User: The target is the beta-grasp domain of cytosolic glutamine synthetase from Chlamydomonas reinhardtii: GKICAEYVWIGGSMHDVRSKSRTLSTIPTKPEDLPHWNYDGSSTGQAPGHDSEVYLIPRSIFKDPFRGGDNILVMCDCYEPPK

The starting binder is a nanobody: QVQLVESGGGMVQPGGSLRLSCAASGFTSDLYGMSWVRRAPGKGPEWVSTIDGNGGRTSYADSVKGRFTISRDNAKNTLYLQMNSLKPEDTALYYCARTDGGGGIRLGTHWGQGTQVTVSS

Backbone model:
């Protein structure tokens, strides 16, 4: 089966907590096993609009107690590339 | 190695109080803002409160203003959340997070594992 991994991060303002989910075909055991992801940083104020990609780097994995099963939460760092 | 460990969660009746702690290690805490974030059943994550590195500025979500107080003790590298007048809708896993505020390149939020708060009769 597949699992739901909810990537969670704090956006550009300190009160802007966001998440998005993806399906994984395997159950990761370490953050290094997880794909890096990205999002449009212009909506969170972290990056300029024309060059707005922000990278999500998995740092911690926790079981998702509300979805249950093998589903996980992935707590992320944000990386804003230098301009 | 940065580590954040939350504690102090538990089961409490409505109107009760809890004090959460987040023990931090591996960094100089007065250089970094810190936040509490919670995740309730069936909902996405919700920001609760933030305190800056020296403790001079605090901010709160509207849903917790007047009831929750964030504080820090930089000598002990510990973040606190005093939660009063607790309501059933405060039931959640509570996470502490460090937000990088130094330097110019914004790198990395480090997170703890969370502590469960359950408010129920």
């Amino acid at each position: 089966g597949k699992i739901c991994a909810e990537y969670v991060w704090i956006g550009g303002s300190m009160h802007d907590v966001r998440s998005k989910s993806r399906t994984l075909s395997t159950i990761p055991t370490k953050p290094e096993d997880l794909p890096h992801w990205n999002y449009d940083g212009s909506s969170t104020g972290q990056a300029p609009g024309h060059d707005s990609e922000v990278y999500l780097i998995p740092r911690s994995i926790f079981k998702d107690p509300f979805r249950g099963g093998d589903n996980i939460l992935v707590m992320c760092d944000c990386y804003e590339p230098p301009k | 190695q940065v580590q954040l460990v939350e504690s102090g969660g538990g089961m409490v009746q409505p109107g009760g109080s809890l004090r959460l702690s987040c023990a931090a290690s591996g960094f100089t805490s007065d250089l970094y803002g810190m936040s509490w974030v919670r995740r309730a059943p069936g909902k996405g994550p919700e920001w609760v409160s933030t305190i800056d590195g020296n403790g001079g500025r605090t901010s709160y979500a509207d849903s917790v203003k007047g009831r929750f107080t964030i504080s820090r003790d930089n000598a002990k590298n510990t973040l606190y959340l005093q939660m009063n007048s607790l309501k059933p809708e405060d039931t959640a896993l509570y996470y502490c997070a460090r937000t990088d505020g130094g330097g110019g390149i914004r790198l990395g939020t480090h997170w703890g594992q969370g502590t469960q708060v359950t408010v129920s009769s």

What is the site like?

Model: The target's strands present hydrophobic residues such as V8, I10 and M75, along with charged R59 and D77. Its loops contribute G12 to H15, D64 to R67, E80 and P82. Numbering is sequential along each chain, with no antibody scheme. All structures and binding outcomes here are computed, and would need experiments to confirm them.

User: Is the T99->S/T109->V variant a stronger binder than the start, or a weaker one?

Model: A far stronger one, by prediction. The starting nanobody has no reliable placement on the target. With these CDR3 substitutions, S99 rests against target M14, while V109 contacts target I10 and M14 and hydrogen-bonds through its backbone to target R59 and D77. Valine plausibly suits that nonpolar patch better than threonine, but neither substitution is isolated. This variant becomes the reference, the design on which further substitutions are made.

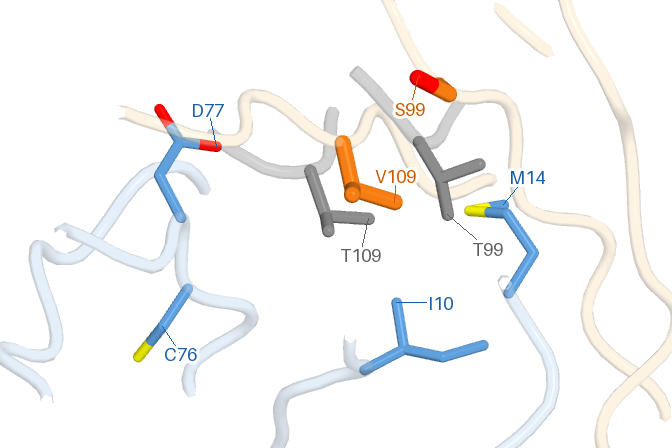
T99->S/T109->V is shown near target I10, M14, C76 and D77, with old side chains gray, new ones orange and target residues blue. These views use one predicted model apiece and draw its polar contacts as dashes; some don't hold up in repeat predictions, and the text doesn't count them.

User: Is R106->K/V109->F better, worse or the same as the reference?

Model: Far worse in the prediction. In the reference, CDR3 residue R106 lies against target I57 and forms a salt bridge with target D77, while V109 meets the nonpolar patch. The variant cannot be placed reliably, so there are no new contacts to show which substitution is responsible. Neither is kept.

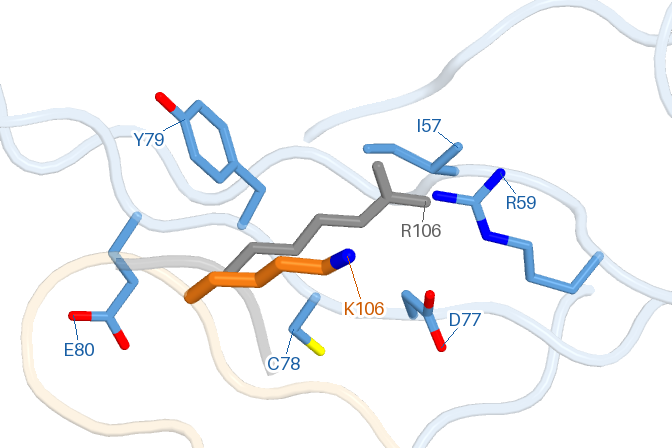
R106->K is shown with target I57, R59 and D77 to E80.

User: In what direction, if any, would L107->H/H110->K move binding?

Model: Predicted binding stays about where it is. In CDR3, H107 keeps leucine's contacts with target G11 and G12 and its backbone pairing with target C78. It adds contact with target M14 and a hydrogen bond to the target G11 backbone. However, K110 gives up histidine's contact with target R59, and framework W47 loses its hydrogen bond to the target M14 backbone. Gains and losses may cancel, and the reference stands.

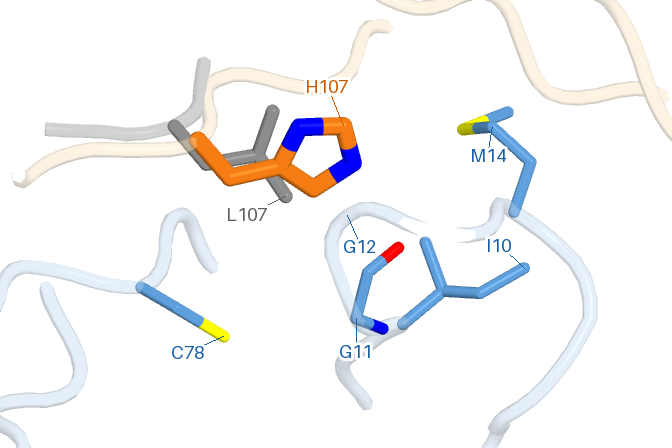
L107->H is shown with target I10, G11, G12, M14 and C78.

User: Is binding gained or reduced with R106->K/L107->E?

Model: Predicted binding is greatly reduced. K106 still forms the salt bridge with target D77, but leaves target I57 and touches target Y79. E107 keeps the backbone pairing and hydrogen-bonds to the target G12 backbone, while losing contact with target G11. Lysine may replace arginine's broad, flat head poorly, and glutamate may be unwelcome near the target's acidic residues, but the effects cannot be separated. Both are dropped.

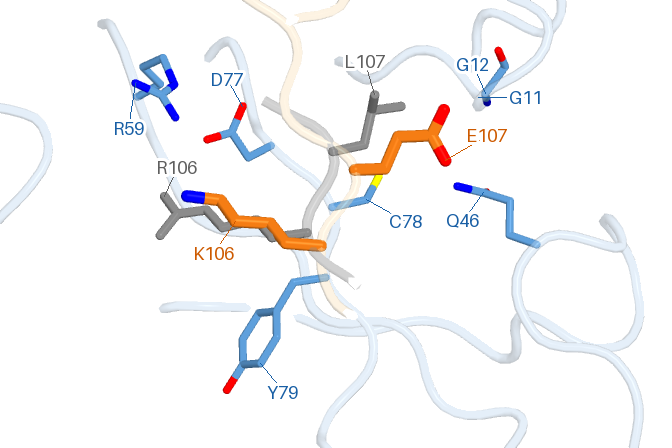
R106->K/L107->E is shown with target G11, G12, R59, D77, C78 and Y79.

User: Is I105->P a favourable change for binding?

Model: Yes, it is predicted to be favourable. This CDR3 position keeps its contact with target Y79 and its backbone hydrogen bond with target E80. Contact with target P82 disappears, as does the bond from binder W47 to target M14, so the contacts do not explain the gain. Proline restricts the backbone and might hold the loop in a suitable shape. P105 joins the reference.

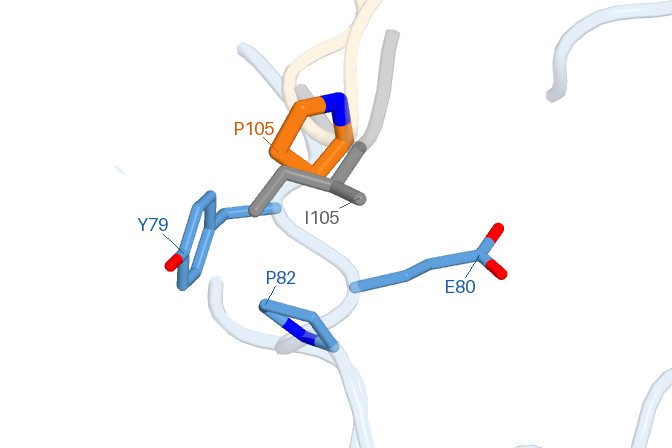
I105->P is shown with target Y79, E80 and P82.

User: Assess whether G108->D damages binding.

Model: It does; modelled binding suffers badly. G108 in CDR3 only grazes target R59 and D77. Aspartate forms a salt bridge with that arginine but also presses against the negatively charged D77. Meanwhile, target R59 loses its salt bridge with binder D100 and its hydrogen bond to the binder V109 backbone. The new pairing seems to displace existing ones while adding repulsion, and glycine stays.

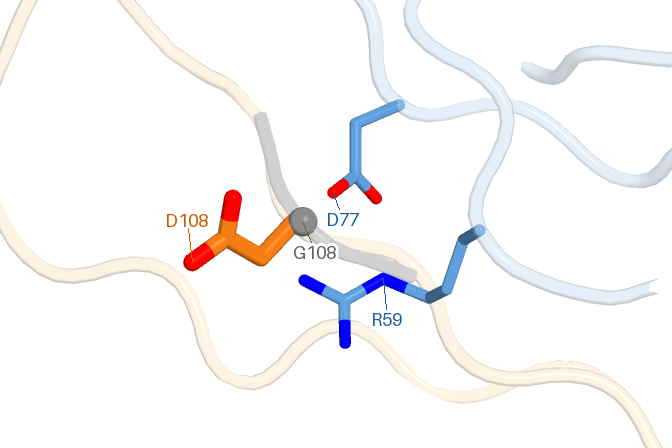
G108->D is shown with target R59 and D77.

User: Which better describes V109->Y: stronger than the reference, or weaker?

Model: Neither; it is expected to bind about equally. Tyrosine preserves valine's contacts with target I10 and M14 and its backbone bonds to target R59 and D77, although binder S35, T50 and S99 lose their earlier interactions with target M14. An aromatic ring apparently fits, which casts suspicion on the lysine in R106->K/V109->F without proving its role. The reference keeps V109.

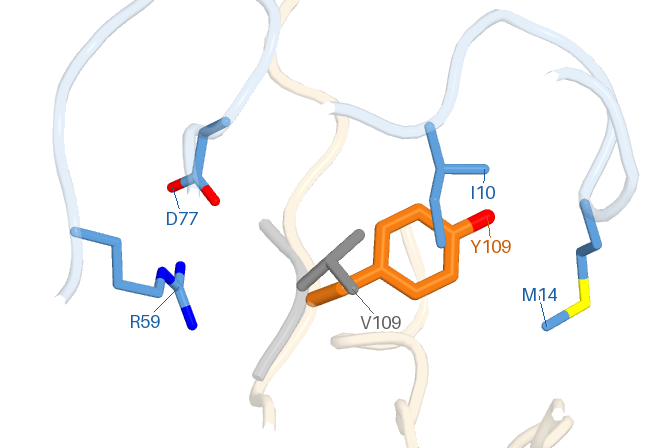
V109->Y is shown with target I10, M14, R59 and D77.

User: Does S99->T/L107->G come out better, worse or the same?

Model: Far worse, as computed. Where serine sits against target M14, T99 only brushes target I10 and M14, and binder S35 and T50 lose their hydrogen bonds to the target M14 backbone. G107 still pairs with target C78 but lacks leucine's contacts with target G11 and G12. A poorer fit at 99 and a floppier loop at 107 could both contribute. Neither is carried forward.

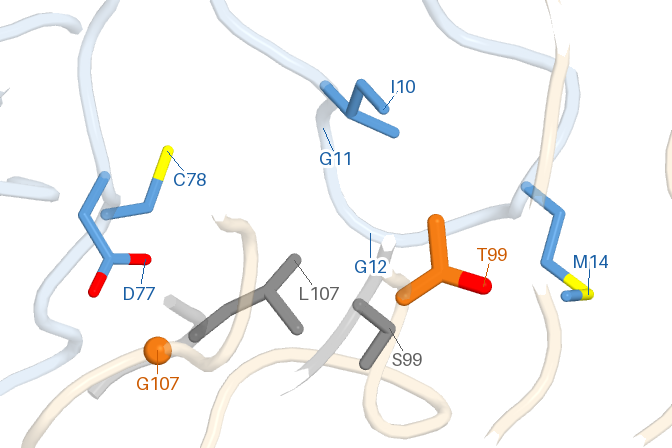
S99->T/L107->G is shown with target I10, G11, G12, M14, D77 and C78.

User: Which way, if any, does G33->M/P105->R move binding?

Model: Downward, in the prediction. M33 in CDR1 reaches target M14, which glycine hardly meets. R105 retains proline's interactions with target Y79 and E80 and adds target P82. Elsewhere, binder S99 loses contact with target M14, and binder D100 loses its salt bridge with target R59. Giving up proline's rigidity may matter, though this pair does not isolate it. The reference is unchanged.

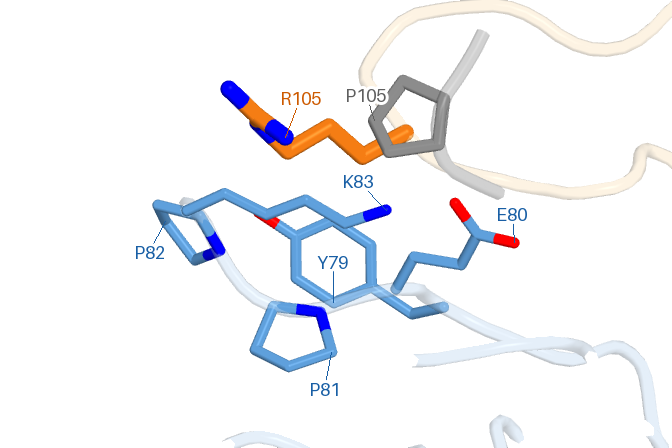
P105->R is shown with target Y79 to K83.

User: Does L107->R/G108->I gain binding or reduce it?

Model: It reduces predicted binding. R107 keeps contact with target G12 and the pairing with target C78, but leaves target G11. I108 lies against target R59 and D77, where glycine makes little contact. As with G108->D, target R59 loses its links to binder D100 and V109, suggesting that a side chain at 108 gets in the way. The pair is not adopted.

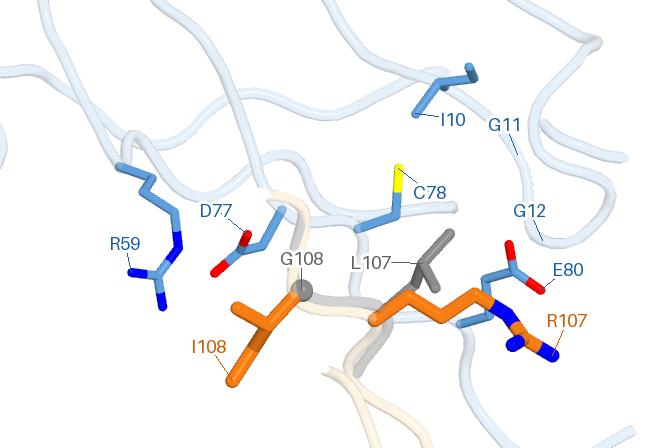
L107->R/G108->I is shown with target G11, G12, R59, D77, C78 and E80.

User: Would G33->H be favourable?

Model: It is predicted to be roughly neutral. Histidine turns glycine's marginal approach to target M14 into a real contact, but binder S99 loses its own contact there. One interaction may simply replace the other, and G33 remains.

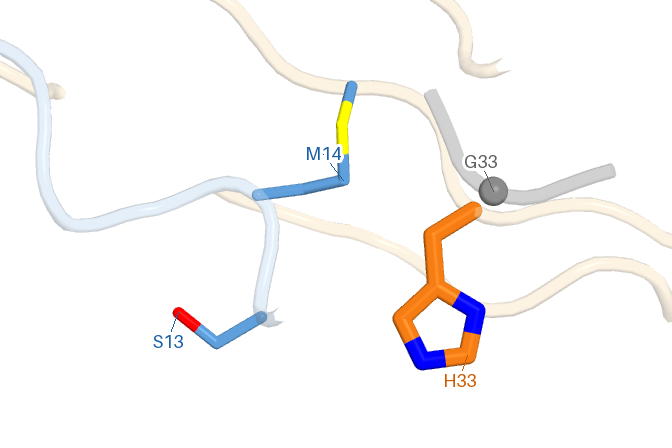
G33->H is shown with target S13 and M14.

User: Does S99->I damage binding?

Model: It does; computed binding suffers. Isoleucine touches target I10 as well as the M14 that serine already contacts. However, binder S35 and T50 lose their hydrogen bonds to the target M14 backbone, and the salt bridge from binder D100 to target R59 goes too. The extra bulk probably unsettles the neighbouring polar contacts, and S99 stays.

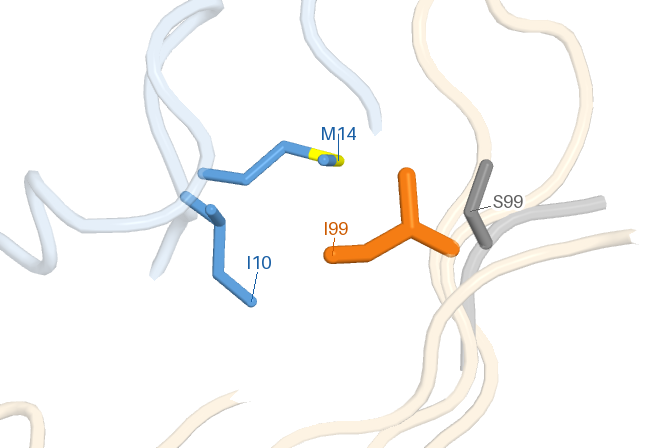
S99->I is shown with target I10 and M14.

User: Does L107->R alone make a stronger binder or a weaker one?

Model: A slightly stronger one, by prediction. Arginine loses leucine's contact with target G11, keeps the interactions with target G12 and C78, and adds a salt bridge with target E80. Binder P105 also reaches target P82. The new charge pair may explain the small gain, and the result points to I108 as the liability in L107->R/G108->I. R107 enters the reference.

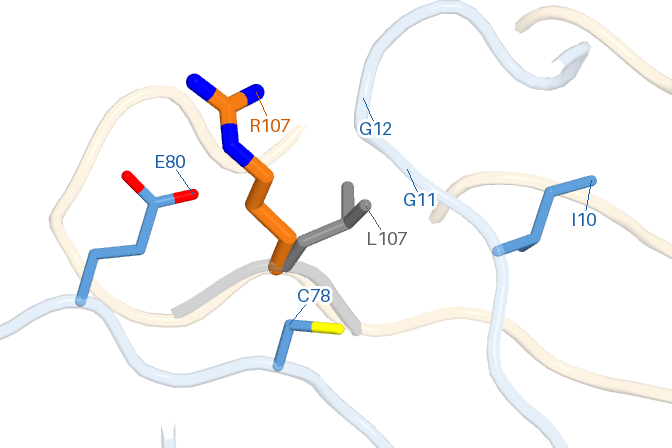
L107->R is shown with target I10, G11, G12, C78 and E80.

User: Is R106->Q better, worse or the same against this reference?

Model: Predicted binding is far worse. Glutamine still contacts target I57 and D77, but an ordinary hydrogen bond replaces the salt bridge, and binder V109 loses touch with target M14. Removing the like charge beside target R59 apparently does not compensate. Since the K106/E107 variant keeps the salt bridge and also fares badly, arginine's shape may matter along with its charge. R106 is retained.

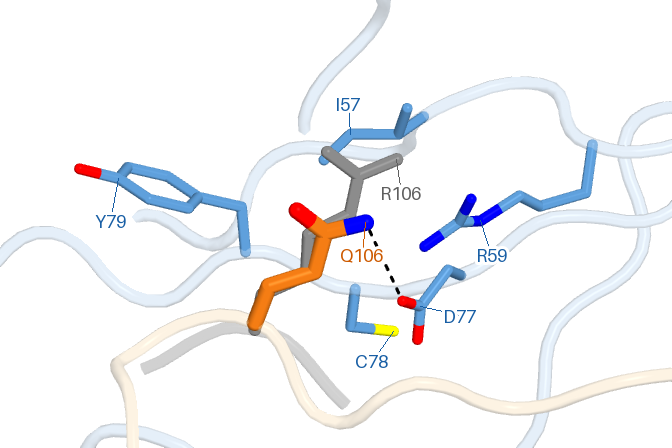
R106->Q is shown with target I57, R59, D77, C78 and Y79.

User: With R107 in place, in what direction would S99->I move binding?

Model: Downward again, as modelled. Isoleucine adds target I10 to serine's contact with target M14, and binder S35 and T50 again lose their bonds to the target M14 backbone. The same loss accompanies T99 in S99->T/L107->G, supporting the inference that branched side chains fit poorly here. Serine stays.

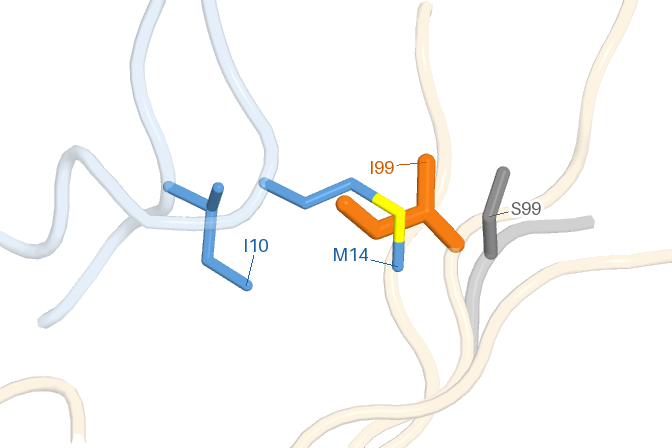
S99->I is shown in the R107 background with target I10 and M14.

User: Which design is best overall?

Model: The one carrying T99->S/I105->P/L107->R/T109->V, which has a confidently modelled interface and is predicted to bind far better than the start: QVQLVESGGGMVQPGGSLRLSCAASGFTSDLYGMSWVRRAPGKGPEWVSTIDGNGGRTSYADSVKGRFTISRDNAKNTLYLQMNSLKPEDTALYYCARSDGGGGPRRGVHWGQGTQVTVSS

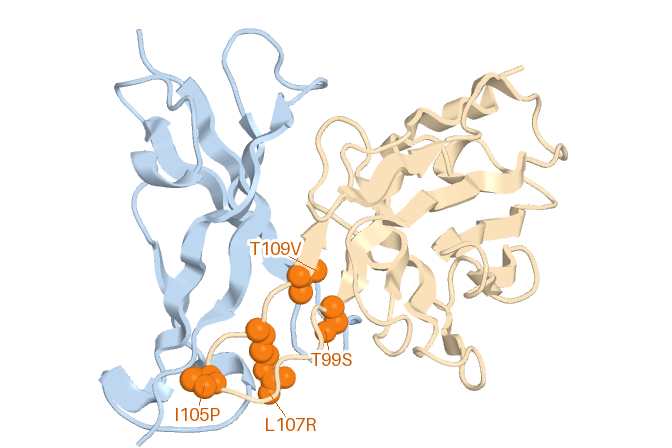
The whole complex is shown with the target pale blue, the binder pale orange and the side chains that differ from the start as orange spheres.

User: What does this target want from a binder?

Model: The predictions favour a CDR3 whose backbone pairs with target C78 and E80. They prefer proline at binder 105, arginine at 106 against target I57 and D77, and, slightly, arginine at 107 beside target E80. Glycine suits binder 108, a small serine suits 99, and either valine or tyrosine at 109 covers target I10 and M14.

Unvaried residues complete the modelled interface. Binder S35 and T50 hydrogen-bond to the target M14 backbone, and binder R39 forms salt bridges with target E6 and D64. Framework V37, P45, L93, Y95 and W111 cover a hydrophobic surface that includes target V8, V17, F66 and M75.

The predictions argue against replacing binder R106, adding an acidic or bulky side chain at 108, or enlarging 99, even when doing so creates a new contact.